The target is a TfoX C-terminal domain-containing protein, and the starting design is a helical minibinder of 93 residues. Every structure and binding outcome here is computed, and none has been measured.

Target sequence: MKNLGKTSVQWLKAVGIHSPEQLRAVGAAAAYSKVKSRGFRVSKVLLYALEGALLDVHWSELNEDHKSKLLKDTQQPLSPPT

Starting design: SSFEDKVEKRAEEAKDKKEKEALQYVLQGFDLIKMSPKDPEKLVKEFVEEFKGEDKEILKDLHDLFKEAVKESKDENKEKYKLFVDYLKEAID

In silico complex, binder last:
């Protein structure tokens, strides 16, 4: 995965996400929600960056519909992460 | 970077909750800058806007820490850290 920062990796580990494969299995929205629920103060930009990392693109290339869907999915979707 | 490592250690060792939160926000800011090489101004603005509802003391701590990051930086990240300083000053106001 490209350019997830050191802090982002540490916070993912804190919620049980230790590898790119685990991040992909959980998904960007669920991973963001887990980090936020752990009590970290996180930006929506982190959510977009996680999705971009999974797609191997810069988060700035995500269109507005994609960003809106990601945000909607973070509002307690029906599938909690493993 | 040595400054990022210092902030990480301070956040890990911090006993005051507000200080720890401010340091965690700074660490997140470092990461977000690395993840947005193309248009840092929009990233910085969105980040700061999400934290405007926070305690003013935390925002002042963030502002001071990013000012220190500007001093310590010798590369292209220096200009990105200056954007944090500018937008945080606006948010404190």
């Amino acid at each position: 995965m490209k350019n997830l920062g050191k802090t982002s990796v540490q916070w993912l580990k804190a919620v049980g996400i230790h590898s790119p494969e685990q991040l992909r299995a959980v998904g960007a929205a669920a991973a963001y929600s887990k980090v936020k629920s752990r009590g970290f103060r996180v930006s929506k930009v982190l959510l977009y960056a996680l999705e971009g990392a999974l797609l191997d693109v810069h988060w700035s290339e995500l269109n507005e519909d994609h960003k809106s869907k990601l945000l909607k999915d973070t509002q307690q979707p029906l599938s909690p992460p493993t | 970077s040595s400054f990022e490592d210092k902030v990480e250690k301070r956040a890990e060792e911090a006993k005051d909750k507000k200080e720890k939160e401010a340091l965690q926000y700074v660490l997140q800011g470092f990461d977000l800058i690395k993840m947005s090489p193309k248009d840092p101004e929009k990233l910085v603005k969105e980040f700061v806007e999400e934290f405007k509802g926070e305690d003013k003391e935390i925002l002042k701590d963030l502002h001071d820490l990013f000012k220190e990051a500007v001093k310590e930086s010798k590369d292209e990240n220096k200009e990105k850290y200056k954007l944090f300083v500018d937008y945080l000053k606006e948010a404190i106001d």

The binder's second helix runs along the target. Binder Q24 and Q28 rest against target W11, Y25 hydrogen-bonds to target R41, and D31 hydrogen-bonds to target T7 and S8. From the first helix, E8 forms a salt bridge with target K6. From the third, L43 meets target W59, while F47 and E50 sit by target S43. This design is the initial reference, and any variant predicted to improve on the reference replaces it.

## Variant 1: Y25->L + L43->D

After Y25->L + L43->D, the binder is predicted to bind much more tightly. L25 gives up the tyrosine's hydrogen bond to target R41 but stays against that residue, and D43 touches target W59 as the leucine did. Binder L32 now reaches W59 and F47 reaches target V45, while the hydrogen bond to target S43 passes from E50 to Q28. The smaller side chains may let the helices settle closer, though their effects cannot be separated. Both are carried forward.

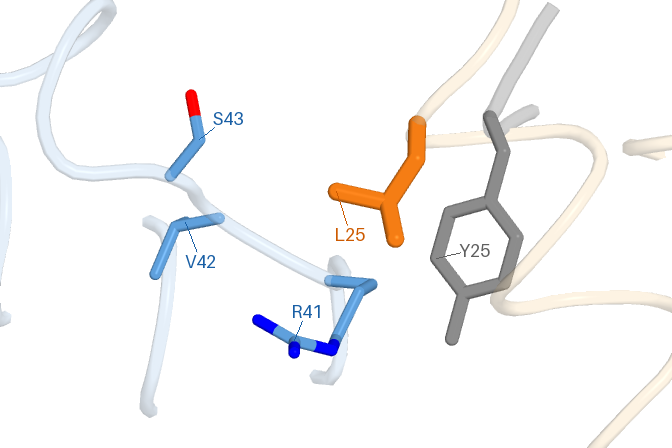
Y25->L beside target R41, V42 and S43, with the old side chain gray, the new one orange and target residues blue. Throughout, dashed lines are the polar contacts of just the one model drawn; the text counts only contacts that most of the models share.

## Variant 2: E8->M + E21->M

For binding to the target, E8->M + E21->M is predicted to be very harmful. M8 lies against target K6 and Q10 but cannot form the glutamate's salt bridge with K6. M21 still touches target R41, and binder D31 loses a hydrogen bond to the K6 backbone. Removing negative charge beside these basic residues plausibly explains the loss, and the reference stands.

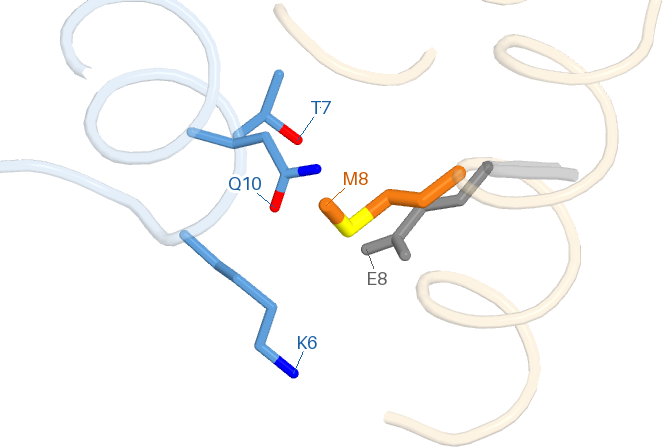
E8->M with target K6, T7 and Q10.

## Variant 3: E21->T + S36->M

With E21->T + S36->M in place, the modelled binder engages the target far worse than the reference does. T21 retains contact with target R41, and M36, like the serine, only grazes target H58. Binder Q28 loses a hydrogen bond to target S43, and E46 leaves target W59. The loss of charge near R41 may matter again, but the contacts do little to explain so large a drop.

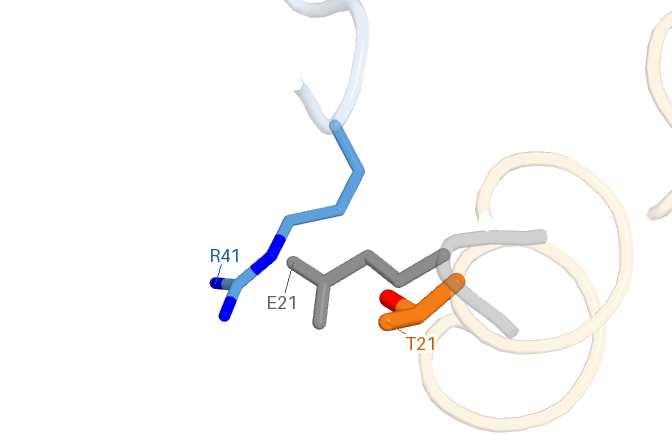
E21->T with target R41.

## Variant 4: E8->F + K38->S

The E8->F + K38->S variant is expected to bind less tightly than the reference. F8 leans on target Q10 instead of pairing with K6. In a binder loop, S38 makes no lasting contact where the lysine paired with target E61. Each substitution removes a salt bridge, so either could be responsible.

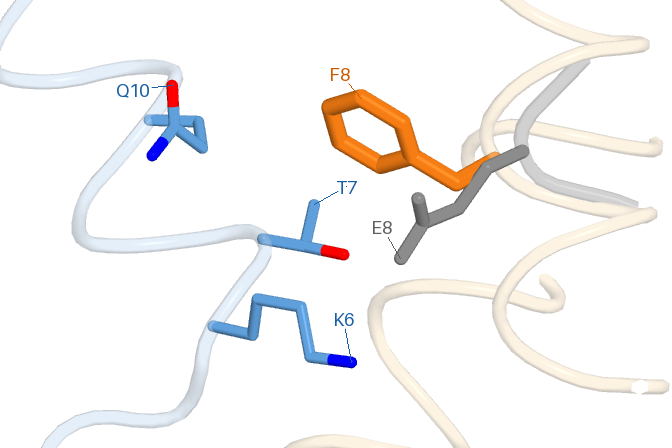
E8->F with target K6, T7 and Q10.

## Variant 5: Q24->D + E68->Q

After Q24->D + E68->Q, the binder is predicted to bind more tightly. D24 no longer touches target F40 but keeps the glutamine's contacts with W11 and R41, including the hydrogen bond to the R41 backbone. Binder K20 gains a hydrogen bond to the backbone of target G39, and M35 reaches target N3. Position 68 makes no persistent target contact in either form. A short acidic side chain near R41 is thus the likelier contributor, although it is not tested alone. This variant becomes the reference.

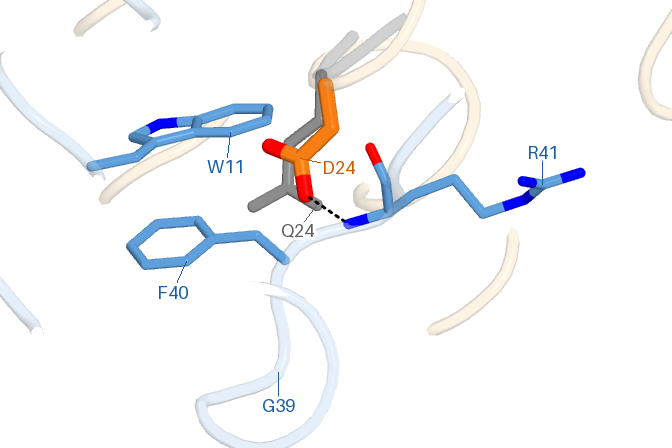
Q24->D with target W11, G39, F40 and R41.

## Variant 6: E21->A + Q28->E

In the prediction, E21->A + Q28->E is detrimental to binding. A21 still touches target R41 but offers it no countercharge. E28 keeps the glutamine's contacts with target W11 and V42 and its hydrogen bonds to S43, but loses the one to the R41 backbone. Glutamate lacks an amide donor, which may account for that. The loss could come from either substitution, and neither is retained.

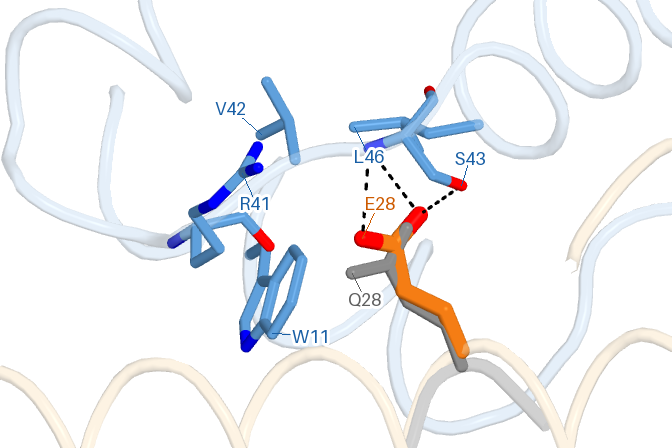
Q28->E with target W11, R41, V42, S43 and L46.

## Variant 7: E8->Y + E50->D

With E8->Y + E50->D in place, computed binding is weaker than for the reference. Y8 rests on target Q10, giving up both the hydrogen bond to it and the salt bridge with K6. The shorter D50 gains a salt bridge with target K44 but lets go of S43, and binder E46 moves from target W59 to Y48. The new charge pair apparently does not make up for these losses.

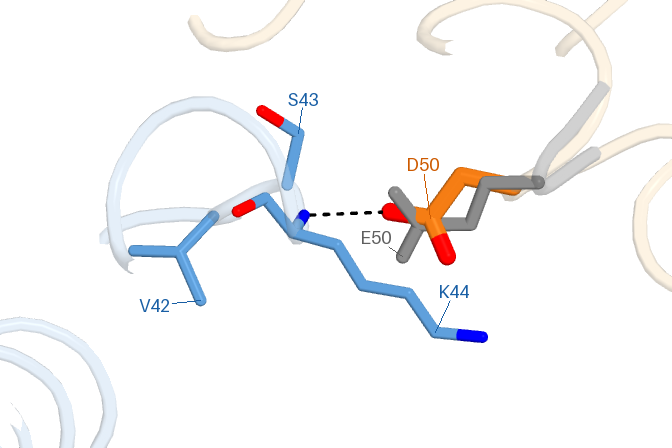
E50->D with target V42, S43 and K44.

## Variant 8: E8->Y + E21->A

The complex with the E8->Y + E21->A variant is predicted to be less tight than the reference complex. Y8 spreads over target T7 and Q10 without the K6 salt bridge, and A21 remains beside target R41. Binder K20 loses its hydrogen bond to target G39. As in variant 2, both glutamates are gone, and neutral contact seems a poor replacement for their charge.

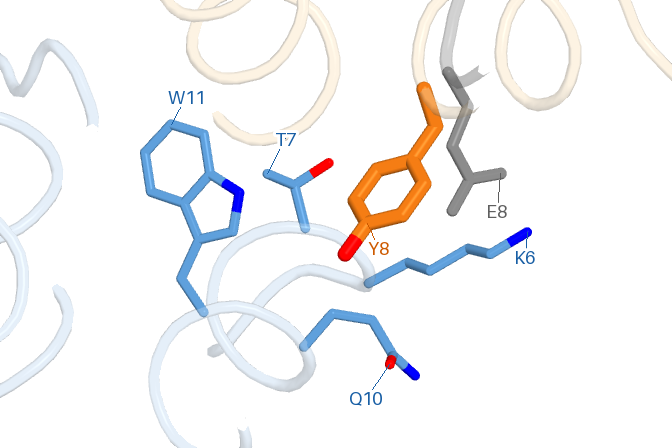
E8->Y with target K6, T7, Q10 and W11.

## Variant 9: Q28->E + E50->D

After Q28->E + E50->D, the binder is expected to bind more loosely. E28 keeps its hydrogen bonds to target S43 and trades the R41 backbone for that of L46, but it leaves W11. D50 again pairs with target K44, this time staying against S43, while binder E46 again comes away from target W59. The lost tryptophan contacts may outweigh the added salt bridge.

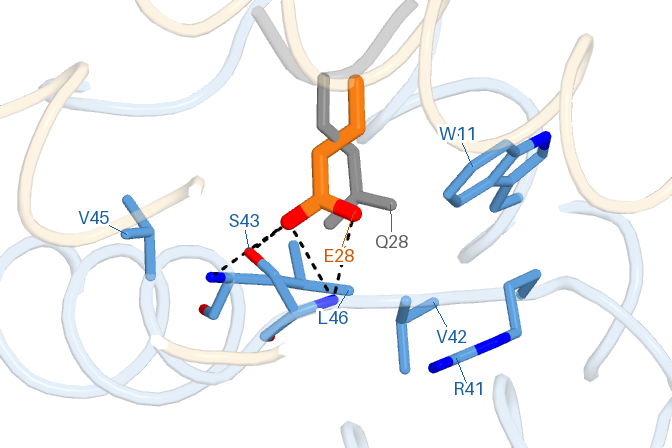
Q28->E with target W11, R41, V42, S43, V45 and L46.

## Variant 10: Q28->I + E46->V

The models rate Q28->I + E46->V as unfavorable for binding. I28 touches only target W11, losing V42 and the hydrogen bonds to R41 and S43. V46 stays on target W59 and removes a like-charge approach to target E64, but also forfeits the salt bridge with K67. Both positions lose polar interactions that a branched hydrocarbon cannot supply, which probably explains the result.

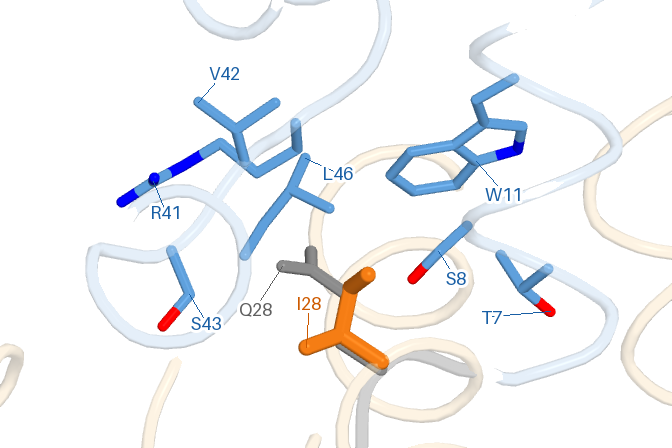
Q28->I with target T7, S8, W11, R41, V42, S43 and L46.

## Variant 11: L27->Q + F51->M

With L27->Q + F51->M in place, the target is predicted to be held less well than by the reference. Q27 touches target T7 as the leucine did, and M51, like the phenylalanine, only brushes target R41 and S43. Binder E46 loses touch with target W59, but the nearly unchanged contacts at the substituted positions offer no clear explanation.

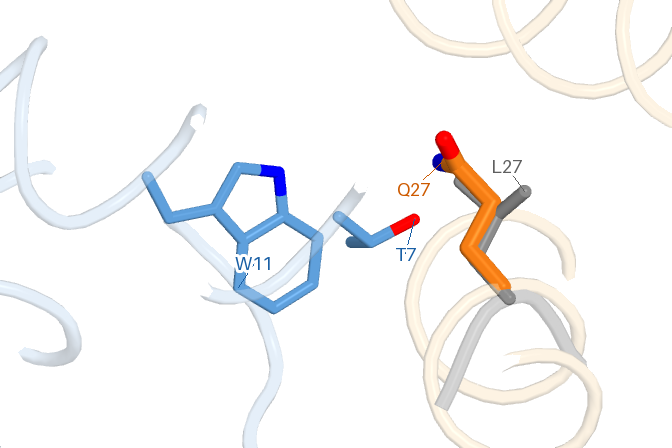
L27->Q with target T7 and W11.

## Variant 12: Q28->E + P37->G

The Q28->E + P37->G variant is expected to bind more tightly than the reference. E28 sits as in variant 6, against target W11 and V42 and hydrogen-bonded to S43. Where the proline scarcely reached target H58, G37 forms a backbone hydrogen bond to it, and binder M35 gains contact with target G5. Glycine frees the backbone and restores the NH that proline lacks, which may let the loop fit. Since Q28->E also appears in two poorer variants, the glycine is the more plausible source of the gain, though it is not isolated. Both substitutions enter the reference.

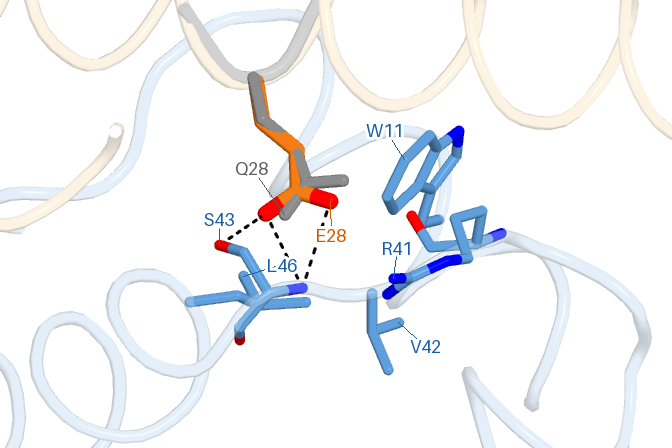
Q28->E with target W11, R41, V42, S43 and L46.

## Variant 13: V26->A + D43->A

After V26->A + D43->A, the binder is predicted to bind much more loosely. A43 still touches target W59, and position 26 has no stable target contact before or after. Farther away, binder K20 and D24 lose their hydrogen bonds to the backbone of target G39 and R41. Trimming V26 may disturb the binder's own packing, or the charge of D43 may matter, but the local contacts do not settle this.

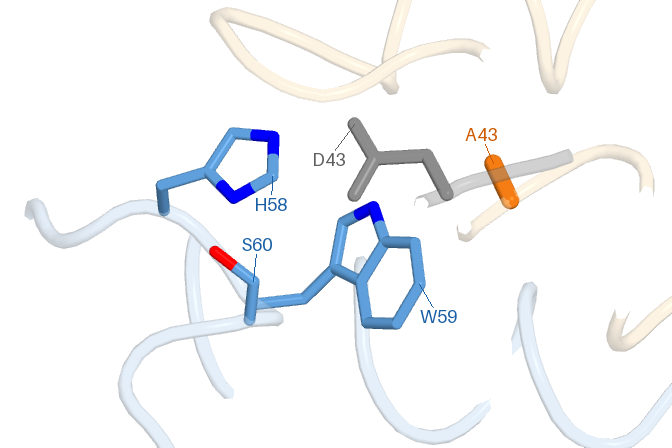
D43->A with target H58, W59 and S60.

## Variant 14: L32->V + E50->D

L32->V + E50->D is computed to weaken binding. The shorter V32 only skims target V45 and W59, whereas the leucine lay against W59. D50 gains the salt bridge with target K44 and leaves S43, and binder E46 again loses W59. Poorer coverage of the tryptophan is a possible cause, and the K44 pairing once more comes without a net benefit.

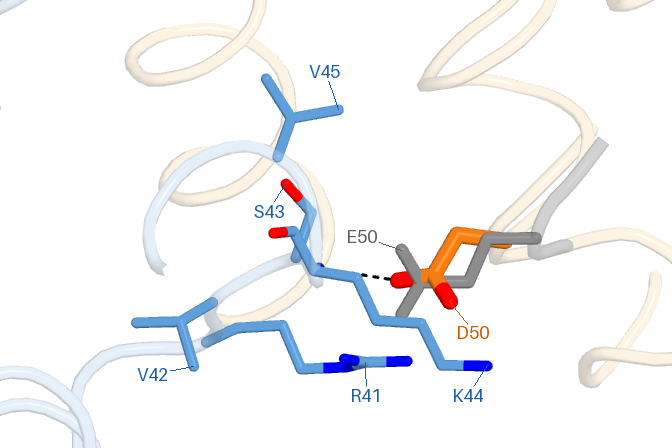
E50->D with target R41, V42, S43, K44 and V45.

## Variant 15: E8->Y + L25->Y

With E8->Y + L25->Y in place, predicted engagement is far worse than for the reference. The variant cannot be placed reliably on the target, so its contacts are unknown. It removes the glutamate that pairs with target K6 and restores the starting tyrosine beside target R41. Earlier E8->Y variants still adopt a defined pose, suggesting that the bulkier Y25 adds to the damage in this background.

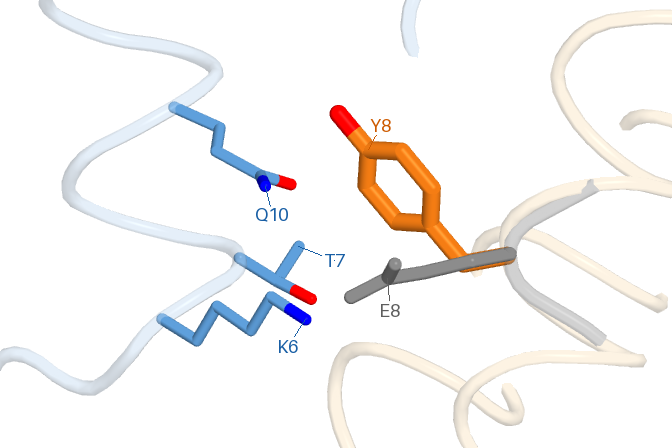
E8->Y with target K6, T7 and Q10, the variant overlaid on the earlier design's pose.

## Variant 16: L27->I + G37->H

The L27->I + G37->H variant is predicted to bind far less tightly than the reference. I27 no longer holds contact with target T7. H37 loses the backbone hydrogen bond to target H58 and only grazes S60. Binder K20 and D24 also lose their hydrogen bonds to target G39 and R41. Branching near the backbone at position 27 or added bulk in the loop may shift the whole binder.

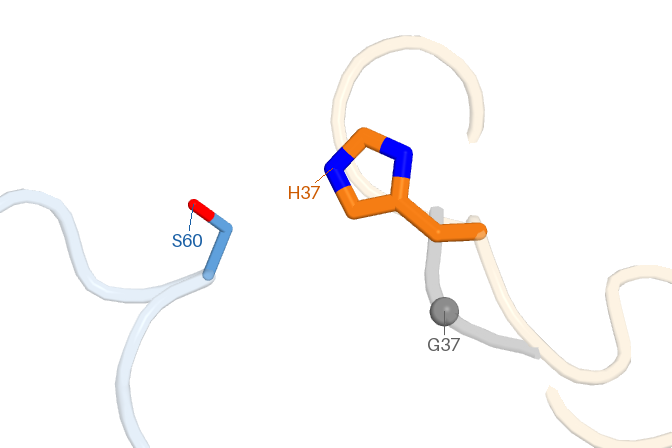
G37->H with target S60, the previous binder overlaid on the new pose.

## Final design and what the target favors

The best design is variant 12, which carries Q24->D + Y25->L + Q28->E + P37->G + L43->D + E68->Q. Its interface is modelled with confidence, and it is predicted to bind far better than the starting design.

Final sequence: SSFEDKVEKRAEEAKDKKEKEALDLVLEGFDLIKMSGKDPEKDVKEFVEEFKGEDKEILKDLHDLFKQAVKESKDENKEKYKLFVDYLKEAID

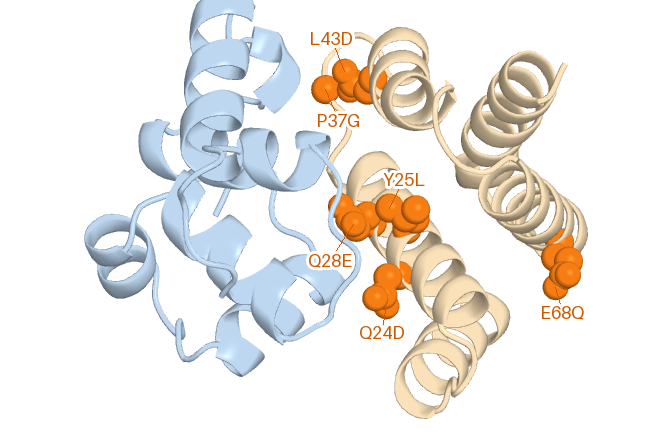
The final complex, with the target pale blue, the binder pale orange and the side chains that differ from the start as orange spheres.

Because substitutions come in pairs, preferences at single positions remain inferences. The predictions favor acidic binder residues facing the target's basic ones: E8 at K6, E21, D24 and E54 around R41, and E46 at K67. At the center, they favor glutamine or glutamate at binder position 28, able to hydrogen-bond to target S43 while lying against W11. Binder D31, never varied, hydrogen-bonds along target G5 to S8.

Nonpolar contact in the best model comes from binder L25, L27 and L32, against target R41, T7 and W59 respectively, supported by M35 and F47. The predictions also favor glycine at binder position 37 near target H58, aspartate at 43 beside W59, and keeping V26.

They disfavor neutral replacements for binder E8 or E21, tyrosine at 25, isoleucine at 27 or 28, valine at 32 and histidine at 37. They also favor keeping E50, since every variant with the shorter aspartate is predicted to bind more weakly despite its added salt bridge with target K44.